The target is a LysR substrate binding domain protein from Staphylococcus.

Target sequence: MTYKNKIQYLEAIQRYGSISHAAKHLYISQPYLSRYIQDVENNLGVTLINRDSNPLELTYSAERFLDYLHEIEDIDTRMRDELQTISNLKKGVSV

Starting binder sequence: DDDDDDDVDELRRLYRQLRRARARLRARGNSRAVEDVQLGIAFYKFFFYDDDDDDDDDDDDDDDARRRASRWSRPVRRFAIRIMSSFLSAARAS

Folding the sequences together gives this model.
């Protein structure tokens, strides 16, 4: 759940090139999004946003981190889809 | 259960080894290799931190760390072990 917020927020910043525009797209305040990213950076000990660029860019580390998060998302999606298929088969048997 | 505990123990072992490798690379002044190792450390922290759970260092509570890591399916934990092992191998080659 929480890793999907990281994907969503980082990709919005990458897409819109601005924390303000990304925050509008996400329906959250700009100060909240800015603090969220800073907190993630501090906690993980990596820089995720190249703030010297205009438009803003993700760092190389952020792009690698996103790639790993997407692999995790794919695994979770495949697992959820298989469990839903099993649940549907059990409902069909019960009927 | 035993497999889940083994996965968590392996992730914690890899984390400690990555931190030691980071210290060595810092002492050598290899800043690029330090950045790569830091990404591996960040990947481990992803499993043990919620977005709002950063008040204290989580490695002091093994039971909470095991519960948080256990929320992930075994294929995800195995993927994480593979990725962290790759970071560690690269750090040792540096």
């Amino acid at each position: 759940m929480t890793y999907k917020n990281k994907i969503q927020y980082l990709e919005a910043i990458q897409r819109y090139g601005s924390i303000s525009h990304a925050a509008k797209h996400l329906y959250i305040s700009q100060p909240y999004l800015s603090r969220y990213i800073q907190d993630v950076e501090n906690n993980l000990g990596v820089t995720l946003i190249n703030r010297d660029s205009n438009p803003l860019e993700l760092t190389y580390s952020a792009e690698r981190f996103l790639d790993y998060l997407h692999e995790i998302e794919d695994i979770d999606t495949r697992m959820r889809d298989e469990l839903q298929t099993i649940s549907n088969l059990k409902k069909g048997v019960s009927v | 259960d035993d497999d889940d505990d083994d996965d968590v123990d392996e992730l914690r072992r890899l984390y400690r080894q990555l931190r030691r490798a980071r210290a060595r690379l810092r002492a050598r002044g290899n800043s690029r290799a330090v950045e790569d190792v830091q990404l591996g450390i960040a990947f481990y922290k992803f499993f043990f931190y919620d977005d709002d759970d950063d008040d204290d260092d989580d490695d002091d509570d093994d039971d909470d760390a095991r519960r948080r890591a256990s929320r992930w399916s075994r294929p995800v934990r195995r993927f994480a072990i593979r990725i962290m092992s790759s970071f560690l191998s690269a750090a040792r080659a540096s």

All structures and binding effects described here are computed predictions, and none has been measured.

The first round edits the binder with F46E, F79I and F87D, which the calculations indicate strongly disfavor complex formation. In the starting design, F46 in helix 2 rests against target Y3, F65, L69 and I72. In helix 4, F79 meets target E71, I72 and I75, and F87 meets target R64 and Y68. The variant cannot be placed reliably. Carboxylates are costly to bury, so putting them on largely nonpolar surface is a likely cause.

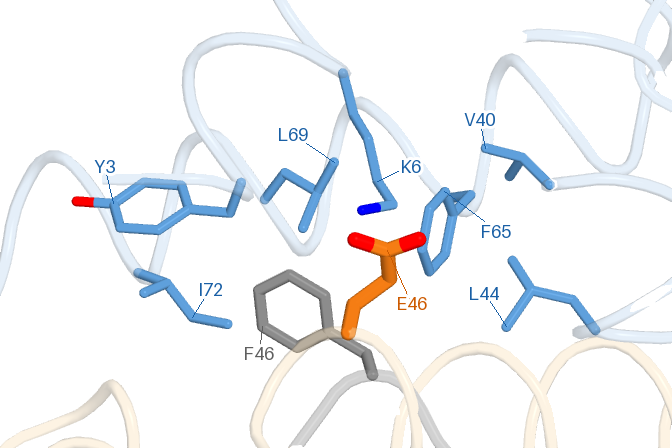
F46E, overlaid on the earlier pose, is shown near target Y3, F65, L69 and I72, with the old side chain gray, the new one orange and target residues blue. Each close-up shows one of several predicted models, with close polar atoms joined by dashes; only those that persist from model to model count as bonds in the text.

Next come Q38L, F43I, Y49F and I83F, and predicted binding seems far weaker than for the running best. Binder Q38 hydrogen-bonds to the backbone of target L44, F43 lies against target Y68 and I72, Y49 touches target N43, and I83 meets target Y68. No dependable pose emerges. Leucine cannot make the glutamine's hydrogen bond and isoleucine lacks a flat ring, though neither effect is isolated.

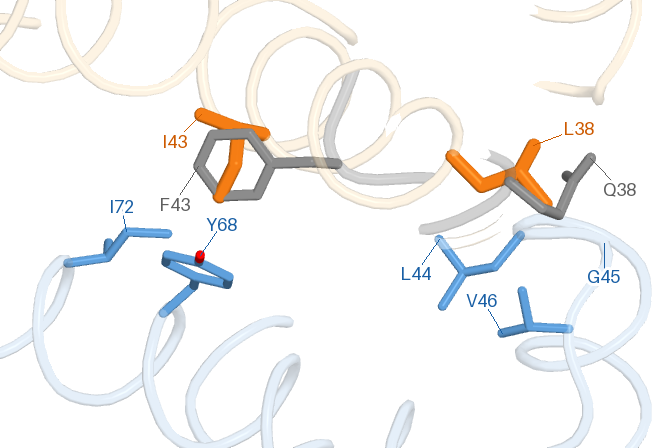
Q38L and F43I are shown with target L44, G45, V46, Y68 and I72.

F43Y, D51E, P75V and V76A on this target: probably a large impairment, with the pose left uncertain. Binder D51, in a loop, originally forms a salt bridge with target K6 and a hydrogen bond with target Y36. In helix 4, V76 contacts target I72 and I75, while P75 grazes target I75 and M79. A longer acid, an added hydroxyl at 43 or a smaller side chain at 76 could each spoil the fit.

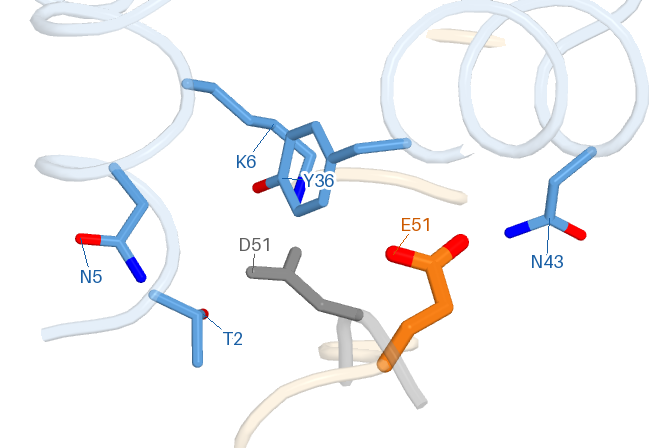
D51E, overlaid on the earlier pose, is shown near target T2, K6, Y36 and N43.

For D36N and L39Y, both in helix 2, the calculations indicate a heavy penalty to complex formation. Binder D36 only brushes target R64, whereas L39 sits against target R64 and F65. The variant finds no reliable placement. Tyrosine may be too bulky here, and asparagine gives up a charge complementary to the arginine.

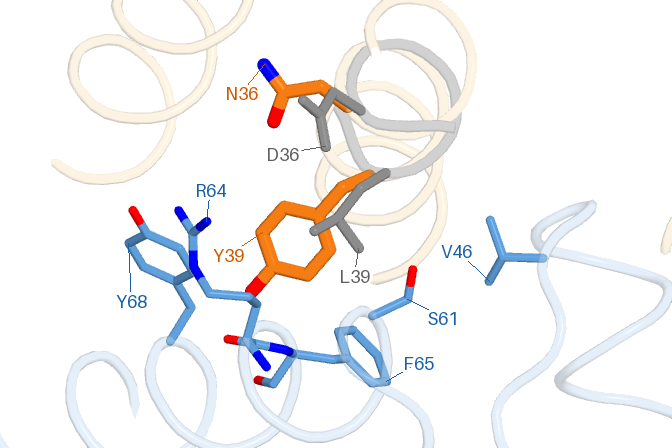
L39Y and D36N are shown with target S61, R64, F65 and Y68.

With D51M and W72I, predicted binding seems weaker than for the running best. Binder M51 lies along target K6, V40, N43 and L44, but cannot reproduce the aspartate's salt bridge or hydrogen bond. W72, a loop residue that covered target Y3 and I72, becomes an isoleucine with no lasting contact. Binder F43 gains target F65 and S73 hydrogen-bonds to target D76, apparently too little compensation.

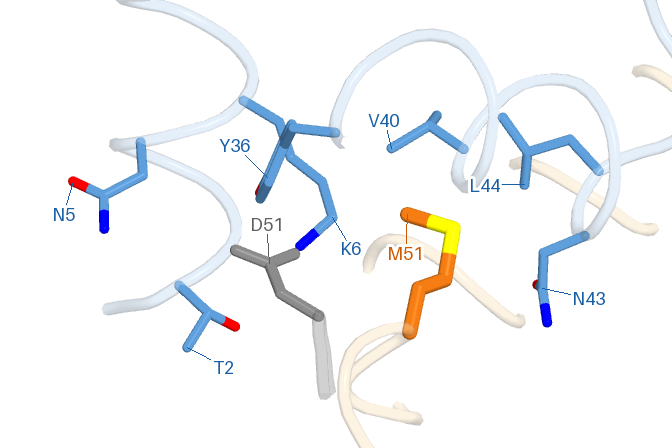
D51M is shown with target K6, Y36, V40, N43 and L44.

L39Q, P75V and F79E together: a probable severe impairment, again without a trustworthy pose. Binder L39 had leaned on target R64 and F65, and F79 on target E71, I72 and I75. Both become polar, and the new glutamate could be repelled by target E71. Losing the proline may also alter the start of helix 4.

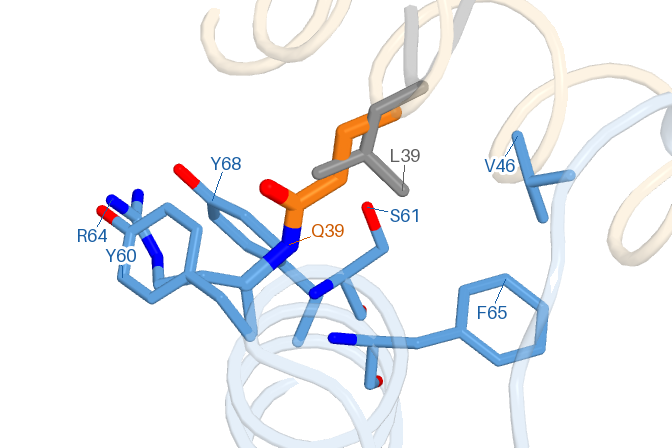
L39Q is shown with target S61, R64, F65 and Y68.

The calculations indicate that R22E, E35Q, K45R and F79Y favor complex formation, and this variant becomes the running best. Binder Y79 keeps the ring's contacts with target E71, I72 and I75. Where K45 hydrogen-bonded to the backbone of target N43, R45 bonds to that of target L44, a contact that binder Q38 gives up. Q35 grazes target S61, and position 22 stays out of contact. Elsewhere, binder A42 reaches target V46 and D50 pairs with target K6. Keeping a ring at 79 and a long hydrogen-bond donor at 45 seems compatible with the site, but no single edit can take the credit.

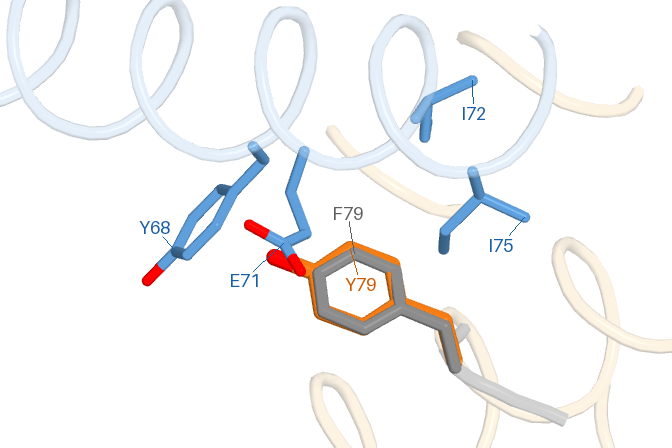
F79Y is shown with target Y68, E71, I72 and I75.

Predicted binding for the L25A, L39V and F46M variant seems much weaker than for the running best. Binder L39 now lies against target S61, R64 and Y68, and F46 against target Y3, K6, F65 and L69. The edits shorten the first and remove the ring of the second, and the pose becomes unreliable. L25, in helix 1, has no persistent contact with the target.

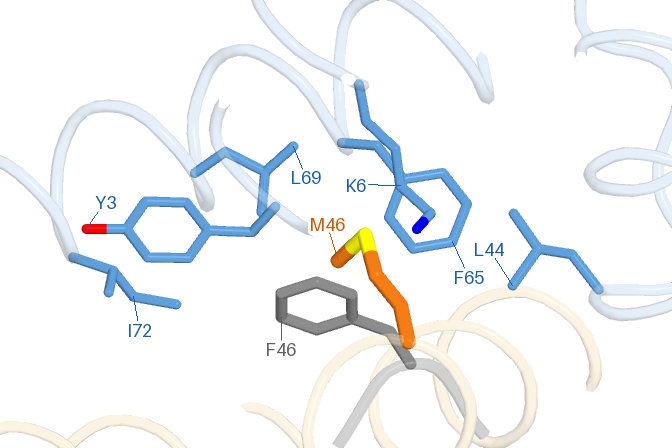
F46M is shown with target Y3, K6, F65 and L69.

F43N, Y49V and D51S: probably a major impairment, with no convincing complex. Of these binder residues, only F43 holds the target steadily in the running best, at Y68 and I72. A small amide is a poor partner for those nonpolar surfaces, making F43N the natural suspect, although the loop edits may contribute.

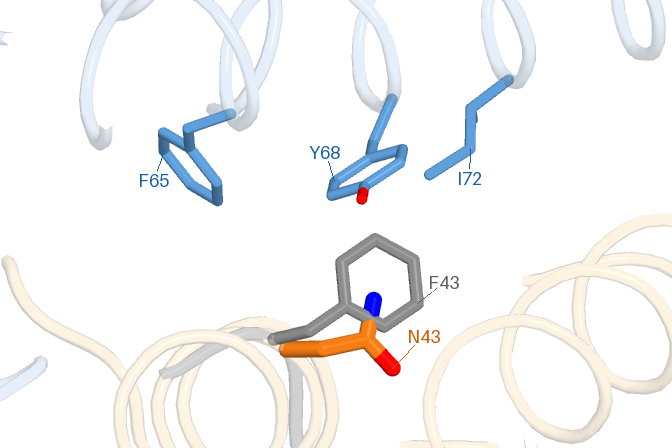
F43N, overlaid on the earlier pose, is shown near target F65, Y68 and I72.

By calculation, Q35R, R45T and R71L strongly disfavor the complex. Binder T45 still touches target L44 but loses the backbone hydrogen bond, presumably for lack of reach. L71, in helix 3, drops the arginine's contact with target M1, while R35 picks up target Y60. Binder A42 also parts from target V46, and D50 from target K6, so the losses extend beyond the edited sites.

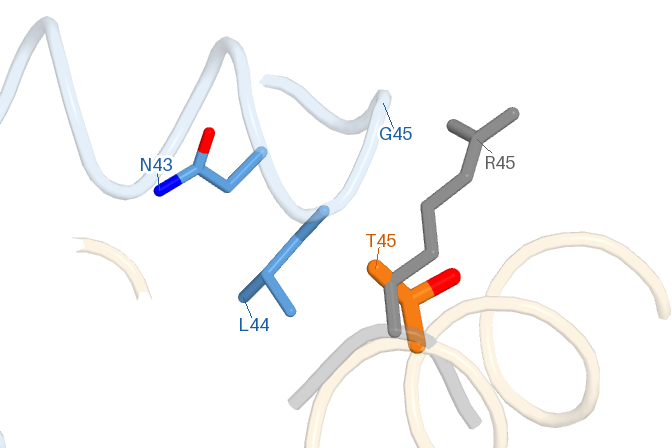
R45T is shown with target N43, L44 and G45.

With Q38L, F43I, Y49F and V76D, modelled binding seems far below the running best, and the pose is undetermined. Binder Q38 and Y49 have little or no contact by now, but F43 still meets target Y68 and I72, and V76 meets target I72 and I75. Besides removing a ring, this round puts a charge beside the isoleucines and near target D76, a plausible liability.

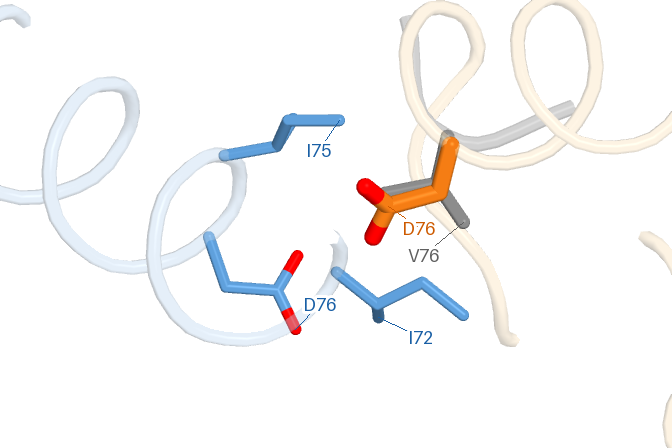
V76D, overlaid on the earlier pose, is shown near target I72, I75 and D76.

L39V and F46M without other edits: a probable impairment. Binder V39 retains target S61 but loses R64 and Y68, and M46 retains target L69 but loses Y3, K6 and F65. Binder W72 also leaves target M1. Both replacements are hydrophobic, so size and shape seem to matter too. The earlier variant that also carried L25A fared worse still, suggesting that L25 helps indirectly, perhaps by supporting the binder's fold.

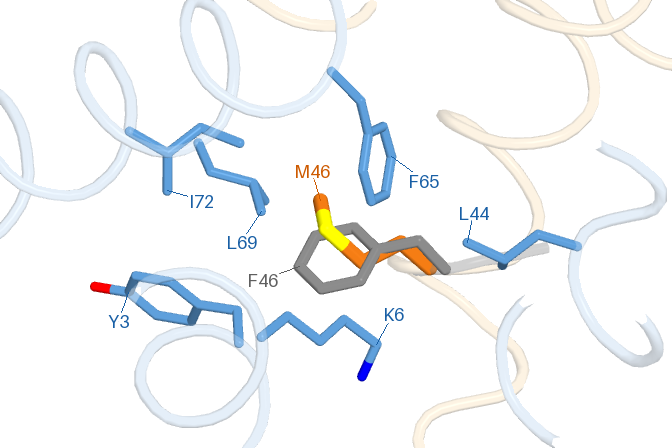
F46M is shown with target Y3, K6, F65 and L69.

The calculations indicate that pairing F46M with F87P greatly disfavors complex formation. This time binder M46 keeps target K6, F65 and L69 and loses Y3, so methionine can partly stand in for the ring. P87 abandons target Y68, and proline may disrupt helix 4. Binder W72 loses target M1 and I72, and A42 loses target V46. New contacts from binder R32 to target Y60 and from L39 to target F65 do not appear to compensate.

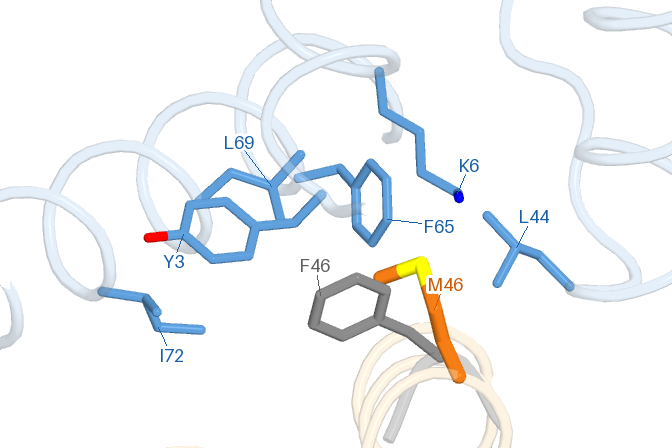
F46M is shown among target Y3, K6, L44, F65, L69 and I72.

Predicted binding for R45W with S73Q seems much lower than for the running best. Binder R45 had both rested on target L44 and bonded to its backbone, while S73, in a loop, touched target M79. The variant has no credible pose. A rigid indole may be unable to follow the arginine's path, and glutamine may crowd the serine's place.

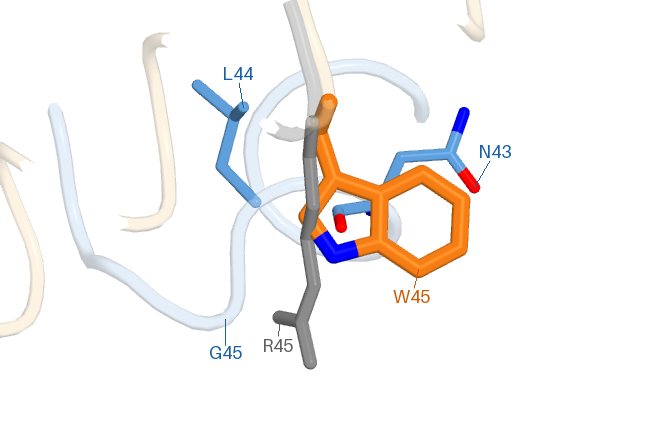
R45W is shown with target N43, L44 and G45.

Q35E and Y79A on the target: probably a substantial impairment. Binder position 35 skims target S61 either way. A79 loses target E71 and scarcely reaches I72 and I75, as expected when a ring shrinks to a methyl group, and binder R45 lets go of target L44. Gains from binder D36, F47 and V76, with target R64, I72 and D76 respectively, are apparently insufficient.

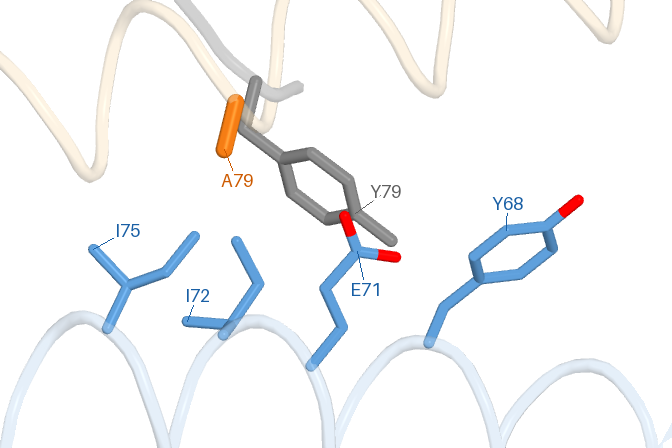
Y79A is shown with target Y68, E71, I72 and I75.

The calculations indicate that D55V and V76I favor the complex, and both are carried into a new running best. Binder I76 meets the same target I72 and I75 as the valine, and its extra carbon may fill the space better. Loop position 55 has no stable contact before or after, though removing a charge from this very acidic loop could also help.

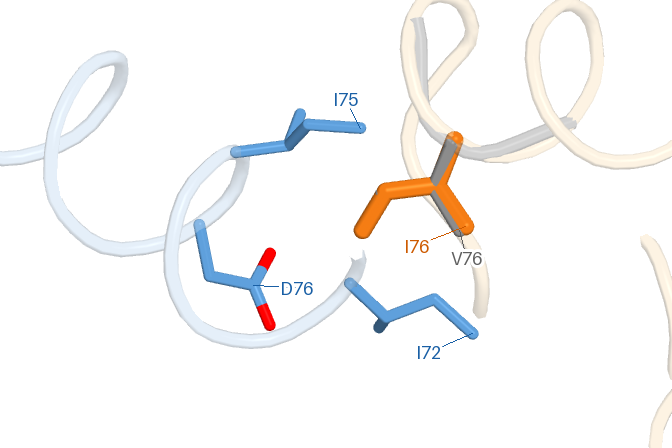
V76I is shown with target I72, I75 and D76.

For Q35L, R45L, S73M and Y79V, predicted binding seems far weaker than for the running best, with no reliable pose. Binder Q35 was out of contact, and S73 touched target M79. Leucine cannot supply the hydrogen bond from R45 to target L44, and valine is unlikely to span target E71, I72 and I75 as Y79 does. Simply adding aliphatic character appears to be no substitute.

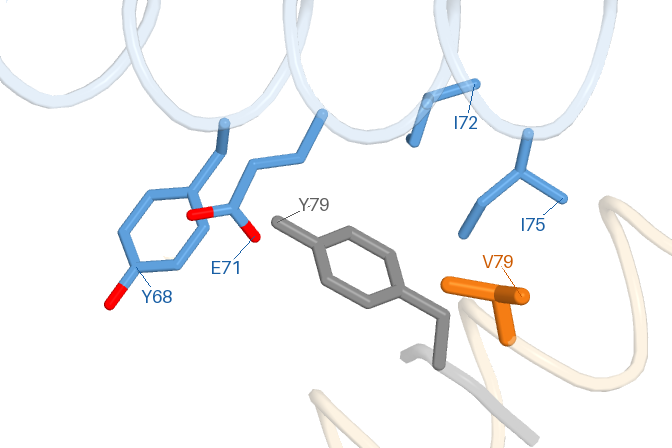
Y79V is shown with target Y68, E71, I72 and I75.

Q17R and D52G: a probable impairment. Neither binder position, in helix 1 and the acidic loop respectively, holds the target before or after. Binder D51 gains a hydrogen bond to target Y36, while D50 loses its salt bridge with target K6. Glycine may loosen the loop, but the contacts do not clearly explain the result.

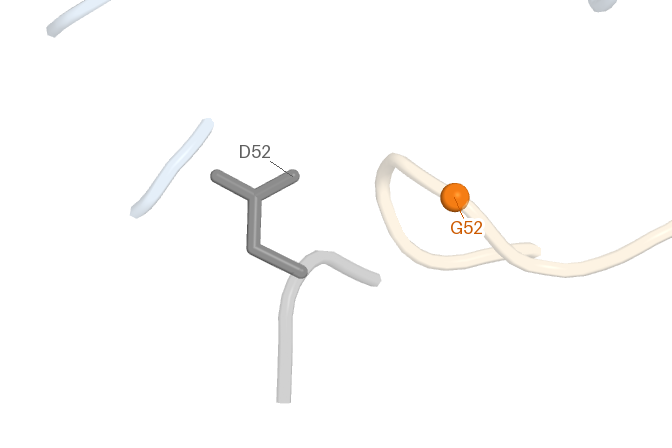
D52G is shown with the old binder overlaid on the new pose and no target residue close enough to draw.

The calculations indicate that Y15L, D60L and S70R favor complex formation, and all are kept. These binder positions, in helix 1, the acidic loop and helix 3, make no lasting target contact in either form. Binder D51 now rests against and hydrogen-bonds to target Y36, V55 meets target N43, and D50 loses target K6. A similar exchange between D50 and D51 accompanied the previous round's decline, so it cannot by itself explain the gain, which may be conformational.

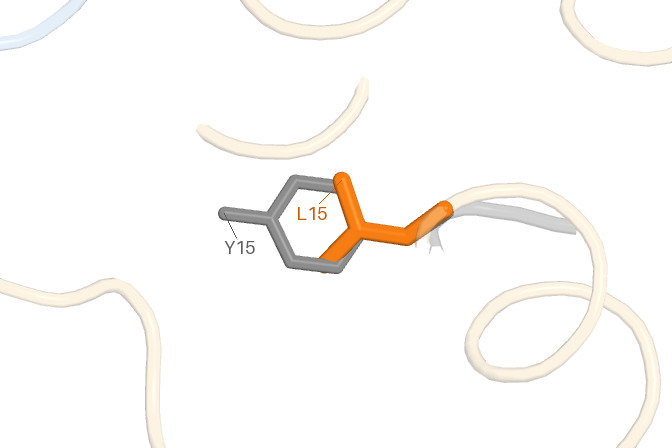
Y15L is shown with no target residue close enough to draw.

This variant is the overall best, with a confidently modelled interface and much better predicted binding than the start. It carries Y15L, R22E, E35Q, K45R, D55V, D60L, S70R, V76I and F79Y.

Final binder sequence: DDDDDDDVDELRRLLRQLRRAEARLRARGNSRAVQDVQLGIAFYRFFFYDDDDDVDDDDLDDDDARRRARRWSRPIRRYAIRIMSSFLSAARAS

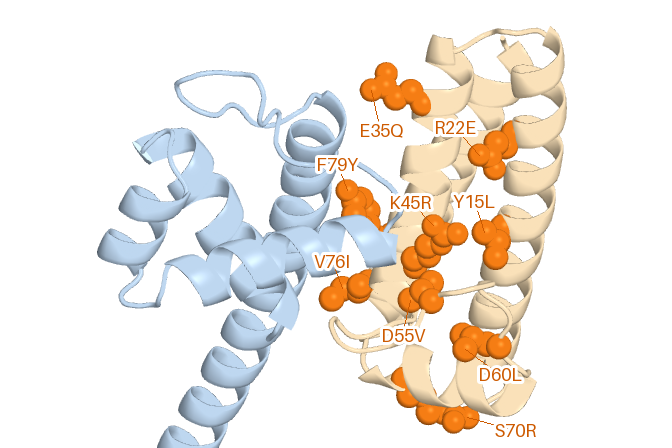
The whole final complex is shown with the target pale blue, the binder pale orange and side chains that differ from the start as orange spheres.

The predictions favor a binder that covers the target's nonpolar surface around Y3, F65, Y68, L69, I72 and I75 with well-fitted side chains. On helix 2, that means phenylalanines at 43 and 46, with leucine at 39 against target S61 and R64. On helix 4, it means isoleucine at 76, an aromatic ring at 79, and I83 and F87 against target Y68. Loop residue W72 adds cover over target Y3 and I72.

Around this core, the predictions favor a long donor such as arginine at binder position 45, reaching the backbone of target L44 beside the small A42, and aspartate at 51, paired with target K6 and Y36. They disfavor charged or small polar residues at the core positions, loss of the rings, shortening of L39 and proline at 87. Because edits were always made in groups, these preferences are inferences, and residues away from the interface also appear to matter.